# Fitting a minibinder to an acylphosphatase from Campylobacterota

The site on this acylphosphatase from Campylobacterota posed a mixed chemical problem. Aromatic rings, charged side chains and loop backbone lay close together, so a binder had to cover greasy surface while compensating polar groups for the water they lost. Every structure and effect described here was computed, and none rests on a binding experiment.

Target sequence: MEWYRFIIFGKVQGVFYRKFVSQAMMKKHYKGYIQNLDDGTVEVVAEVFDDDFNTFMAILNEGSPSSLVEDIQYEIIDDAEFTTDGFEIRY

Starting minibinder, 92 residues: GWAGLSKEERERIFDAIFEEAQRMYAEFLQEYPRFASLSEADHRRLLGIVSMAMMEEFEAGGQTSVDALTDEQRRILRAVLMQAAEEAYAAQ

Computed backbone of the complex, before any changes:
């Protein structure tokens, strides 16, 4: 298990991306948060187990029905601070 | 439109719209049970369609509360749903 920070590029704001992604993450019991950034990208910070990585990436790429993901950049990070045990939308 | 609203206010409206769209879609499936047989992917797509349509109606009218949905707006949104649902149903 590693902590990841993902940056999602594309048509990903104003299209309910965070709503559809967060619902999928909660259904899988993944932990983390998703947030719109001021540059038009979406940030996801999450605890990702090795066996779950491909599923996690698939959820991010699928997004919402109206989204268009153009690129996902990610990195392993040190511990992230969470205010919840689940998956949350931050504003 | 929503001129003058903060980013936080716009995002809260988006949340409320998504919740209302989910309620409207659930009621729609109760009224037209044949569409309950649609795939999970089709249900997801139809929810996305009504969510975007509702957001567009609210933004155009400067609406900031789902309680402000008129009967005419509800009829328009349900018609959008019906058209999309019938196309999905016919394709399976």
């Amino acid at each position: 298990m590693e902590w990841y920070r993902f940056i999602i590029f594309g048509k990903v704001q104003g299209v309910f991306y965070r709503k559809f992604v967060s619902q999928a993450m909660m259904k899988k019991h993944y932990k983390g948060y998703i947030q719109n950034l001021d540059d038009g990208t979406v940030e996801v910070v999450a605890e990702v187990f090795d066996d779950d990585f491909n599923t996690f990436m698939a959820i991010l790429n699928e997004g919402s029905p109206s989204s268009l993901v153009e690129d996902i950049q990610y990195e392993i990070i040190d511990d992230a601070e969470f205010t919840t045990d689940g998956f949350e939308i931050r504003y | 439109g929503w001129a003058g609203l903060s980013k936080e206010e716009r995002e809260r409206i988006f949340d409320a719209i998504f919740e209302e769209a989910q309620r409207m879609y659930a009621e729609f499936l109760q009224e037209y049970p044949r569409f309950a047989s649609l795939s999970e992917a089709d249900h997801r797509r139809l929810l996305g369609i009504v969510s975007m349509a509702m957001m567009e109606e609210f933004e155009a009218g400067g609406q900031t509360s789902v309680d402000a949905l008129t009967d005419e707006q509800r009829r328009i949104l349900r018609a959008v749903l019906m058209q999309a649902a019938e196309e999905a149903y016919a394709a399976q």

The binder met the target with its first and third helices. Each design was made from, and compared with, the incumbent, meaning the best design up to that point. Target residues are labelled as such, and all others belong to the binder.

## Valine in place of Glu11, tryptophan in place of Arg45

Glu11, in helix 1, formed a salt bridge with target Arg18 and lay against target Tyr91, while Arg45, in helix 3, only grazed target Pro65. With both replaced, the design was predicted to bind far more weakly. It could not be placed reliably on the target. Losing the salt bridge was a plausible cause, but the two replacements could not be judged separately.

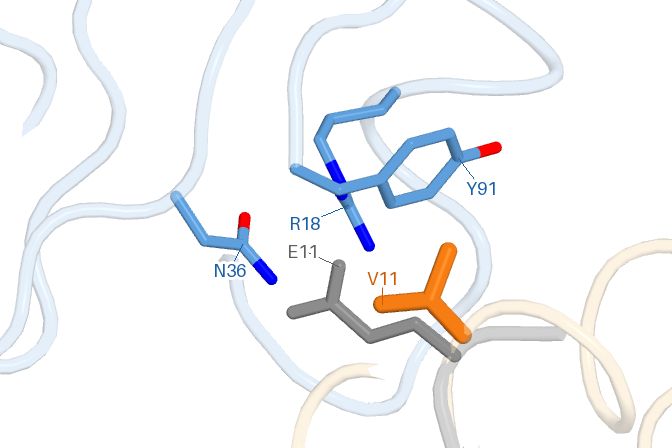
Valine (orange) in place of Glu11 (gray), overlaid on the earlier design's pose, with target Arg18, Asn36 and Tyr91 in blue. Here and below, any dashes link polar atoms that lie close in one sampled model; the discussion ignores those that don't recur across predictions.

## Isoleucine in place of Glu11

This design exchanged only the acid beside target Arg18 and Tyr91, substituting a branched hydrocarbon. Computed binding went down sharply, and no dependable binding geometry emerged. Isoleucine probably left the arginine's charge without a suitable neighbour.

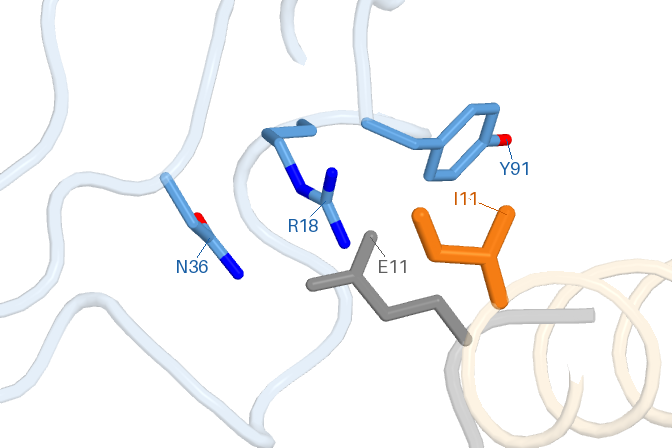
Isoleucine in place of Glu11, overlaid on the earlier pose, with target Arg18, Asn36 and Tyr91.

## Serine in place of Met52

Met52, in helix 3, rested against target Phe16 and Ser66. Serine there was expected to hurt binding. The arrangement of the complex became uncertain, but such a short polar side chain presumably could not cover the ring as methionine had.

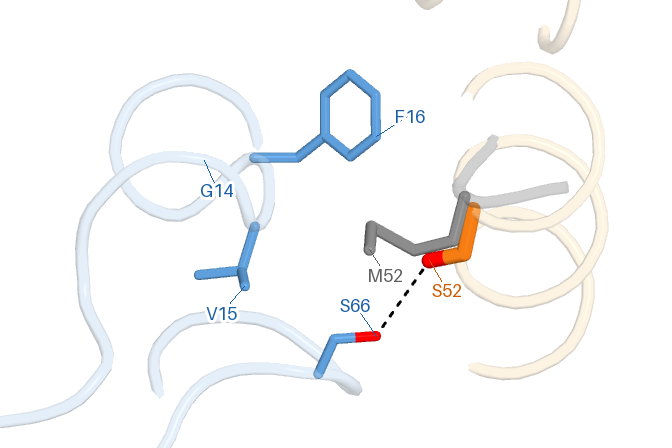
Serine in place of Met52, with target Gly14, Val15, Phe16 and Ser66.

## Phenylalanine in place of Asp15

Asp15, in helix 1, made a salt bridge with target Lys19 and a hydrogen bond to target Tyr91. Its replacement was predicted to destabilize the complex severely, and the binder's position was left in doubt. A phenyl ring could make neither bond, which likely explained the loss.

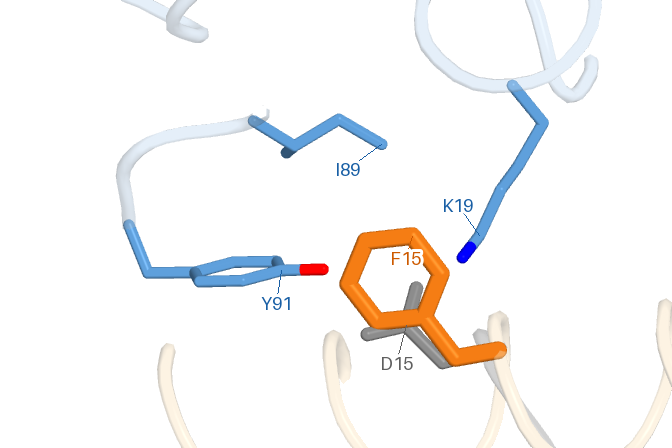
Phenylalanine in place of Asp15, overlaid on the earlier pose, with target Lys19, Ile89 and Tyr91.

## Tyrosine in place of Phe18, tryptophan in place of Leu47

Phe18, in helix 1, sat among target Phe16, Lys19, Phe20 and Gln23, and Leu47 reached target Phe20 from helix 3. Predicted binding was greatly reduced, with no trustworthy model of the complex. Enlarging two side chains around the same ring may have crowded it, although either replacement could have been responsible.

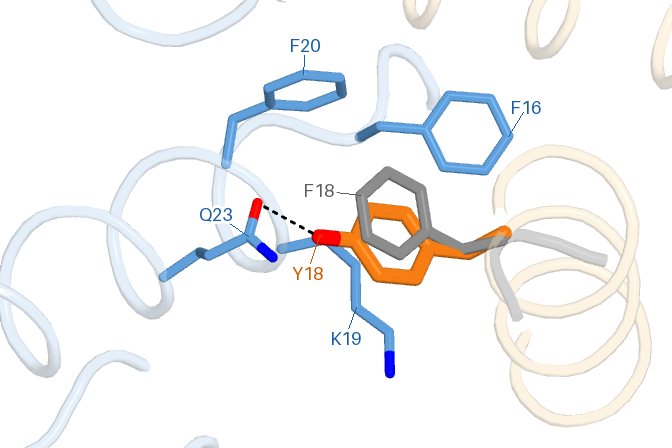
Tyrosine in place of Phe18, with target Phe16, Lys19, Phe20 and Gln23.

## Leucine in place of Glu11, serine in place of Phe18

These replacements altered the acid paired with target Arg18 and the ring lying against target Phe16 and Phe20. The design was predicted to bind much more weakly and found no reliable orientation. The missing charge, the missing nonpolar surface or both might have mattered.

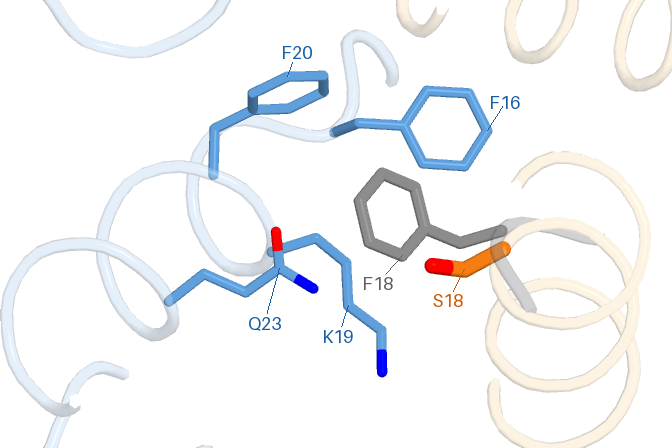
Serine in place of Phe18, overlaid on the earlier pose, with target Phe16, Lys19, Phe20 and Gln23.

## Leucine in place of Glu11

Here leucine took the position beside target Arg18 and Tyr91 while Phe18 stayed. Computed binding again went far down, without a credible placement. Leucine alone thus sufficed for a large loss, so the preceding design said little about serine. Like isoleucine, it seemed poorly suited to these polar surroundings.

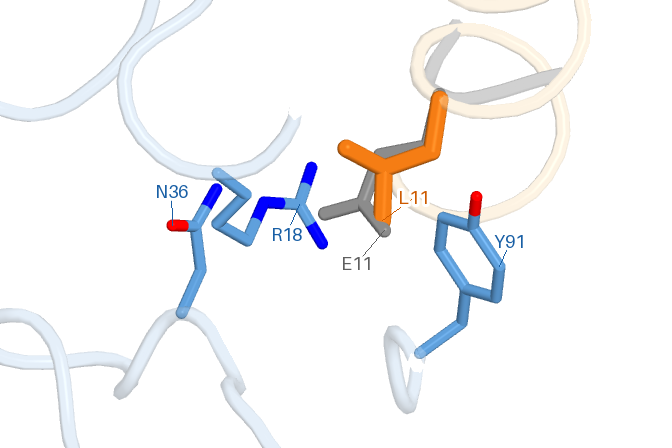
Leucine in place of Glu11, overlaid on the earlier pose, with target Arg18, Asn36 and Tyr91.

## Aspartate in place of Glu11

The side chain touching target Arg18 and Tyr91 was shortened by one methylene and kept its charge. This design was predicted to bind more tightly and succeeded the starting sequence as incumbent. Asp11 preserved both the salt bridge and the tyrosine contact, although Lys7 lost its salt bridge with target Asp38. A shorter acid may have given up less freedom on binding, but the contacts themselves did not explain the gain.

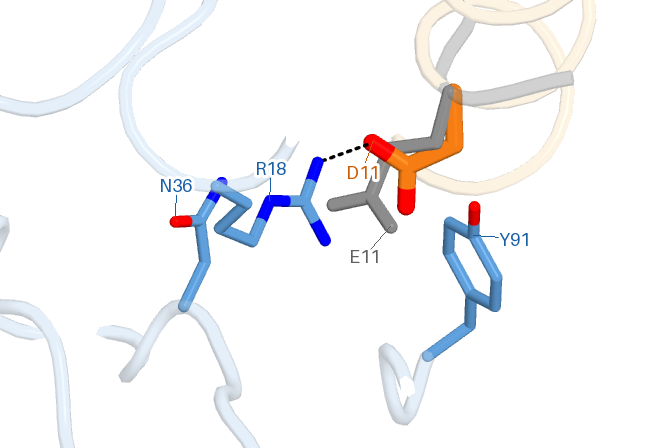
Aspartate in place of Glu11, with target Arg18, Asn36 and Tyr91.

## Glutamate in place of Phe14

Phe14, in helix 1, leaned on the target loop at Gly14 and Phe16. With glutamate there, predicted binding was greatly improved, and the incumbent now carried Asp11 and Glu14.

Glu14 still touched target Gly14 and Phe16, but it also hydrogen-bonded to their backbone and formed a salt bridge with target Arg18. Backbone amides beside an arginine are a classic setting for an anion, and the phenyl ring had probably covered these groups without satisfying them.

Other contacts shifted too. Lys7 settled against target Asn36 and Leu37, bonding to the asparagine's backbone. Asp11 lost its salt bridge with target Arg18, Asp15 lost its own with target Lys19, and Met52 left target Val15.

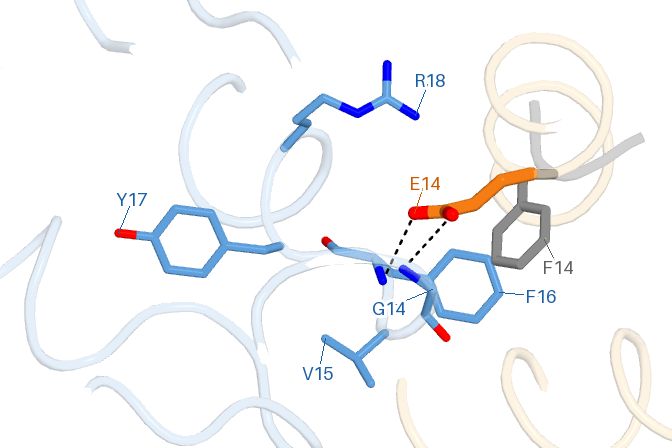
Glutamate in place of Phe14, with target Gly14, Val15, Phe16, Tyr17 and Arg18.

## Methionine in place of Arg12, tyrosine in place of Ile17

In the incumbent's first helix, Arg12 touched target Tyr91 and Ile17 touched target Phe16. Replacing the pair was expected to hurt binding badly. Neither new residue kept a consistent hold on the target, and Asp11 traded its backbone hydrogen bond to target Arg18 for a salt bridge. Lost contact with the two rings was a likely cause, with each replacement's share unknown.

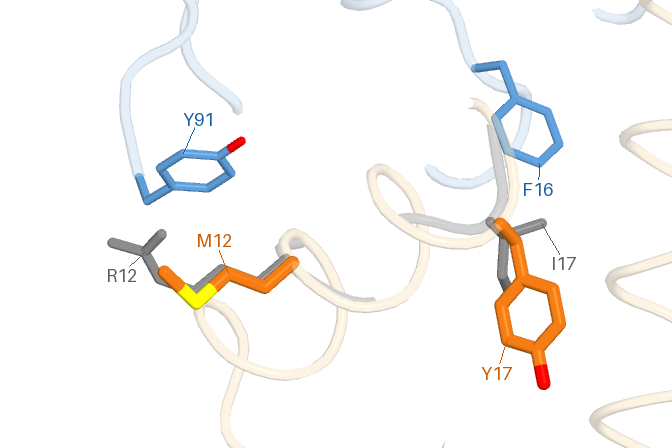
Methionine in place of Arg12 and tyrosine in place of Ile17, with target Phe16 and Tyr91.

## Valine in place of Ser51

Ser51, in helix 3, lay against target Phe16. With valine, computed binding went down. The new side chain reached target Phe20 as well, and Asp11 and Asp15 regained their earlier salt bridges, but Lys7 lost its contacts with target Asn36 and Leu37. The added bulk may have nudged the binder out of a better seating.

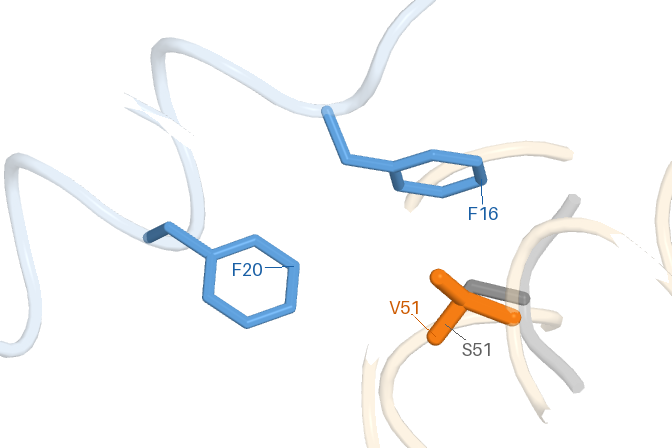
Valine in place of Ser51, with target Phe16 and Phe20.

## Glutamine in place of Phe18

A flexible amide replaced the ring that lay among target Phe16, Lys19, Phe20 and Gln23. The design was predicted to bind more weakly. Gln18 kept these neighbours except target Gln23, while Arg44 lost touch with target Phe20 and gained a bond to the backbone of target Glu62. A polar amide was probably a poorer match for the aromatic patch.

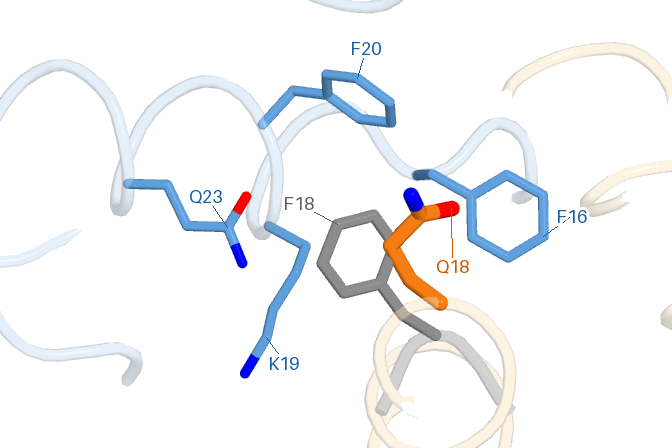
Glutamine in place of Phe18, with target Phe16, Lys19, Phe20 and Gln23.

## Tyrosine in place of Ser51

The small serine facing target Phe16 gave way to a large aromatic residue. This was predicted to destabilize the complex strongly. Tyr51 touched target Phe16 and Phe20, and salt bridges formed elsewhere, but target Arg18 lost its bond to the Asp11 backbone and its pairing with Asp15. Glu8 also left target Tyr91. The penalty grew from valine to tyrosine, suggesting that space here was limited.

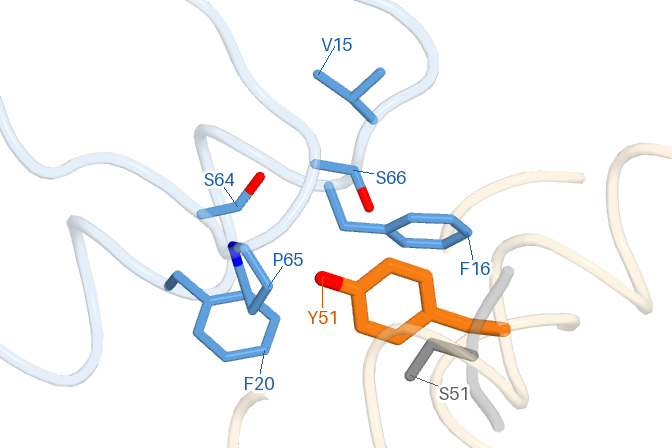
Tyrosine in place of Ser51, with target Val15, Phe16, Phe20, Ser64, Pro65 and Ser66.

## Tryptophan in place of Asp15, tyrosine in place of Phe18

In the incumbent, Asp15 paired with target Arg18, touched target Lys19 and hydrogen-bonded to target Tyr91, while Phe18 covered the aromatic patch. Predicted binding was much reduced. Trp15 lay against target Lys19 and Ile89 without the acid's polar bonds, whereas Tyr18 stayed on the patch and hydrogen-bonded to target Gln23. Losing the acid would fit the earlier phenylalanine result at position 15, but tyrosine was never tested alone at 18 and could also have contributed.

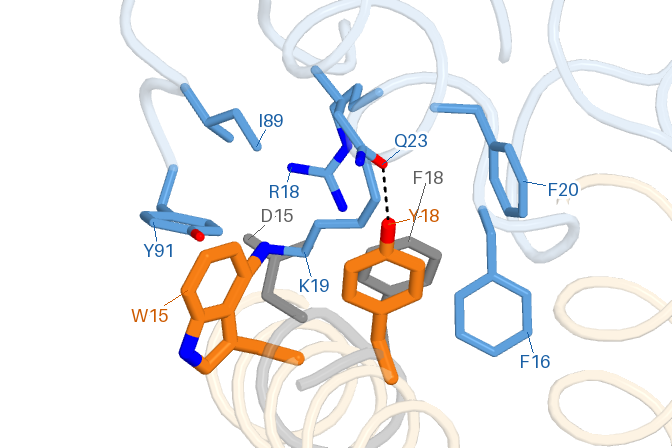
Tryptophan in place of Asp15 and tyrosine in place of Phe18, with target Phe16, Arg18, Lys19, Phe20, Gln23, Ile89 and Tyr91.

## Arginine in place of Glu27

This replacement reversed the charge of a helix 1 residue that had no lasting contact with the target. Predicted binding was essentially unchanged, and the incumbent stood. Arg27 also stayed clear, probably too far away for its charge to matter.

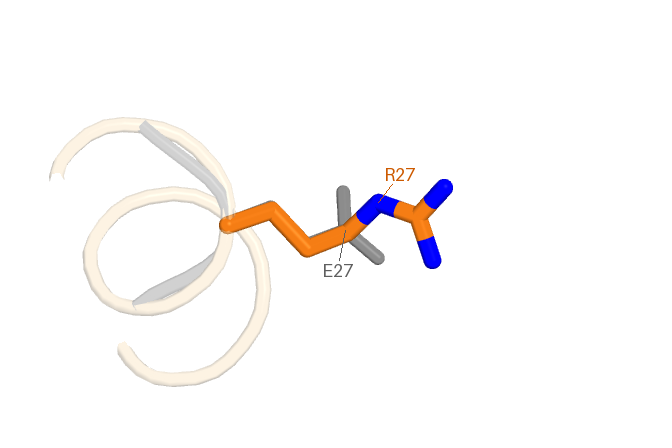
Arginine in place of Glu27, with no target residue near enough to draw.

## Aspartate in place of Glu14

The acid bonded to target Arg18 and to the backbone of target Gly14 and Phe16 was shortened by one methylene. Computed binding went down steeply. Asp14 only brushed those residues, and the hydrogen bonds and salt bridge from this position were gone. Charge alone was apparently insufficient without glutamate's reach.

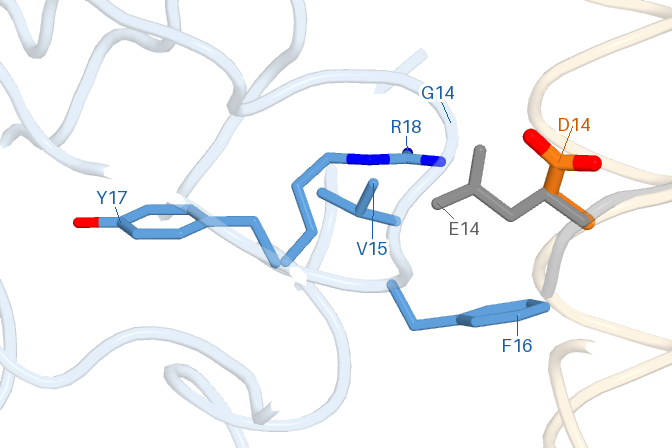
Aspartate in place of Glu14, with target Gly14, Val15, Phe16, Tyr17 and Arg18.

## Serine in place of Ala21

Ala21, in helix 1, made no persistent target contact. Adding a hydroxyl left predicted binding about the same, and the replacement was not kept. Ser21 did not engage the target either, and a salt bridge that appeared between Glu40 and target Lys27 brought no evident benefit.

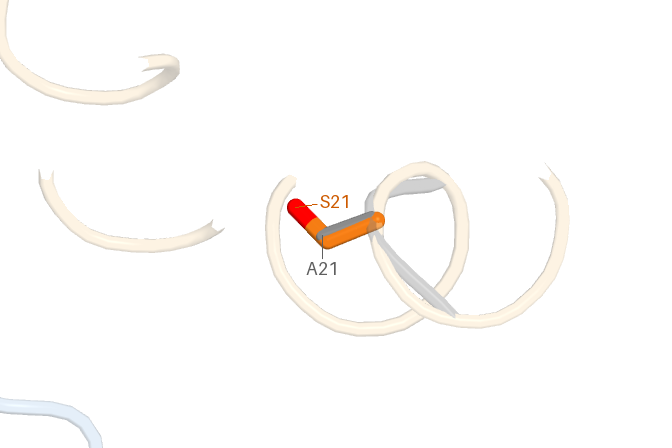
Serine in place of Ala21, with no target residue near enough to draw.

## Threonine in place of Asp11

The incumbent's Asp11 nestled among target Arg18, Asn36 and Tyr91, hydrogen-bonding to the asparagine and, through its own backbone, to the arginine. The threonine design was predicted to bind far more weakly. Thr11 retained only the tyrosine contact, and Glu14 lost its salt bridge with target Arg18. An acid at position 11 may have helped organize this polar network even when it made no salt bridge itself.

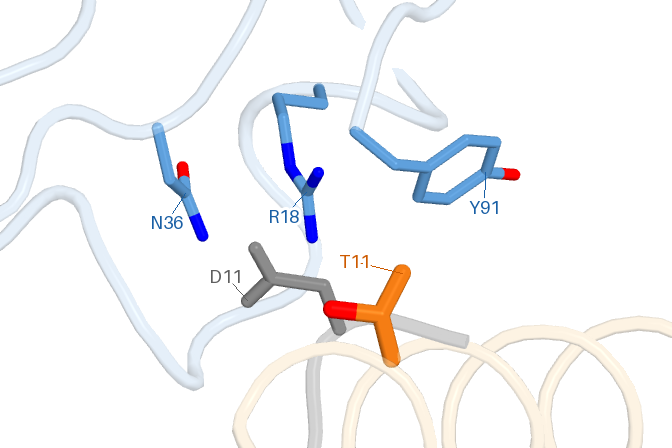
Threonine in place of Asp11, with target Arg18, Asn36 and Tyr91.

## Aspartate in place of Glu19, leucine in place of Phe58

Glu19, in helix 1, lay along target Lys19 and formed a salt bridge with it, while Phe58, in helix 3, had no regular target contact. Together the replacements were predicted to stabilize the complex, and both were kept. Asp19 held the salt bridge without the accompanying packing, and Leu58 stayed off the target. The contacts showed neither why the pair helped nor which replacement mattered.

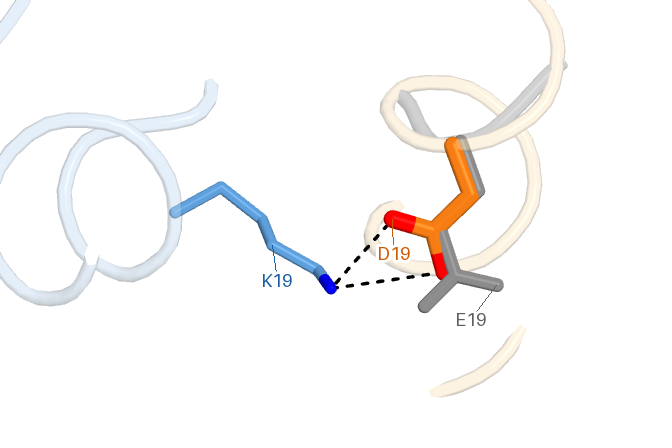
Aspartate in place of Glu19, with target Lys19.

## The resulting design

The best design carried aspartate in place of Glu11, glutamate in place of Phe14, aspartate in place of Glu19 and leucine in place of Phe58. It was predicted to bind far more tightly than the start, with a confidently modelled interface.

Final sequence: GWAGLSKEERDRIEDAIFDEAQRMYAEFLQEYPRFASLSEADHRRLLGIVSMAMMEELEAGGQTSVDALTDEQRRILRAVLMQAAEEAYAAQ

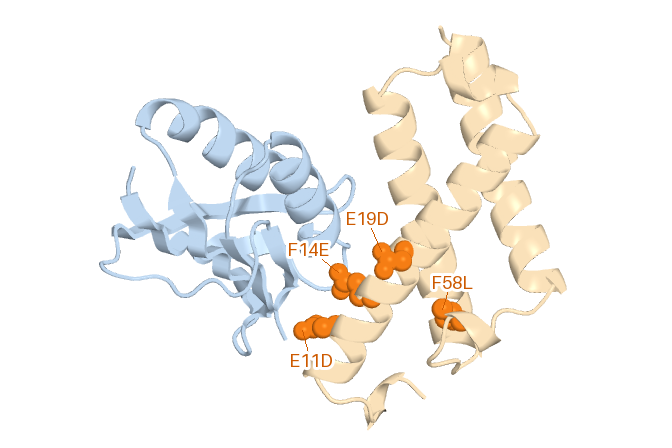
The whole final complex, with the target pale blue, the binder pale orange and the side chains that differ from the start as orange spheres.

## What this target wanted from a binder

The predictions favored an acidic face on helix 1 opposite target Arg18 and Lys19, with each acid's length fitted to its position. Glutamate at 14 reached the target's loop backbone, whereas aspartate did best at 11. Asp15 linked target Arg18 and Tyr91, and Asp19 met target Lys19, although its advantage over glutamate was not isolated.

Over target Phe16 and Phe20, the predictions favored largely nonpolar cover, with phenylalanine at 18, methionine at 52 and a small serine at 51. Ile17, Leu47 and Met55 completed that surface and Arg44 paired with target Glu62, but none of these was varied alone.

The replacements to avoid, by the same predictions, were uncharged residues at 11, aromatic ones at 15, a ring or a shorter acid at 14, smaller polar residues at 18 or 52, and added bulk at 51.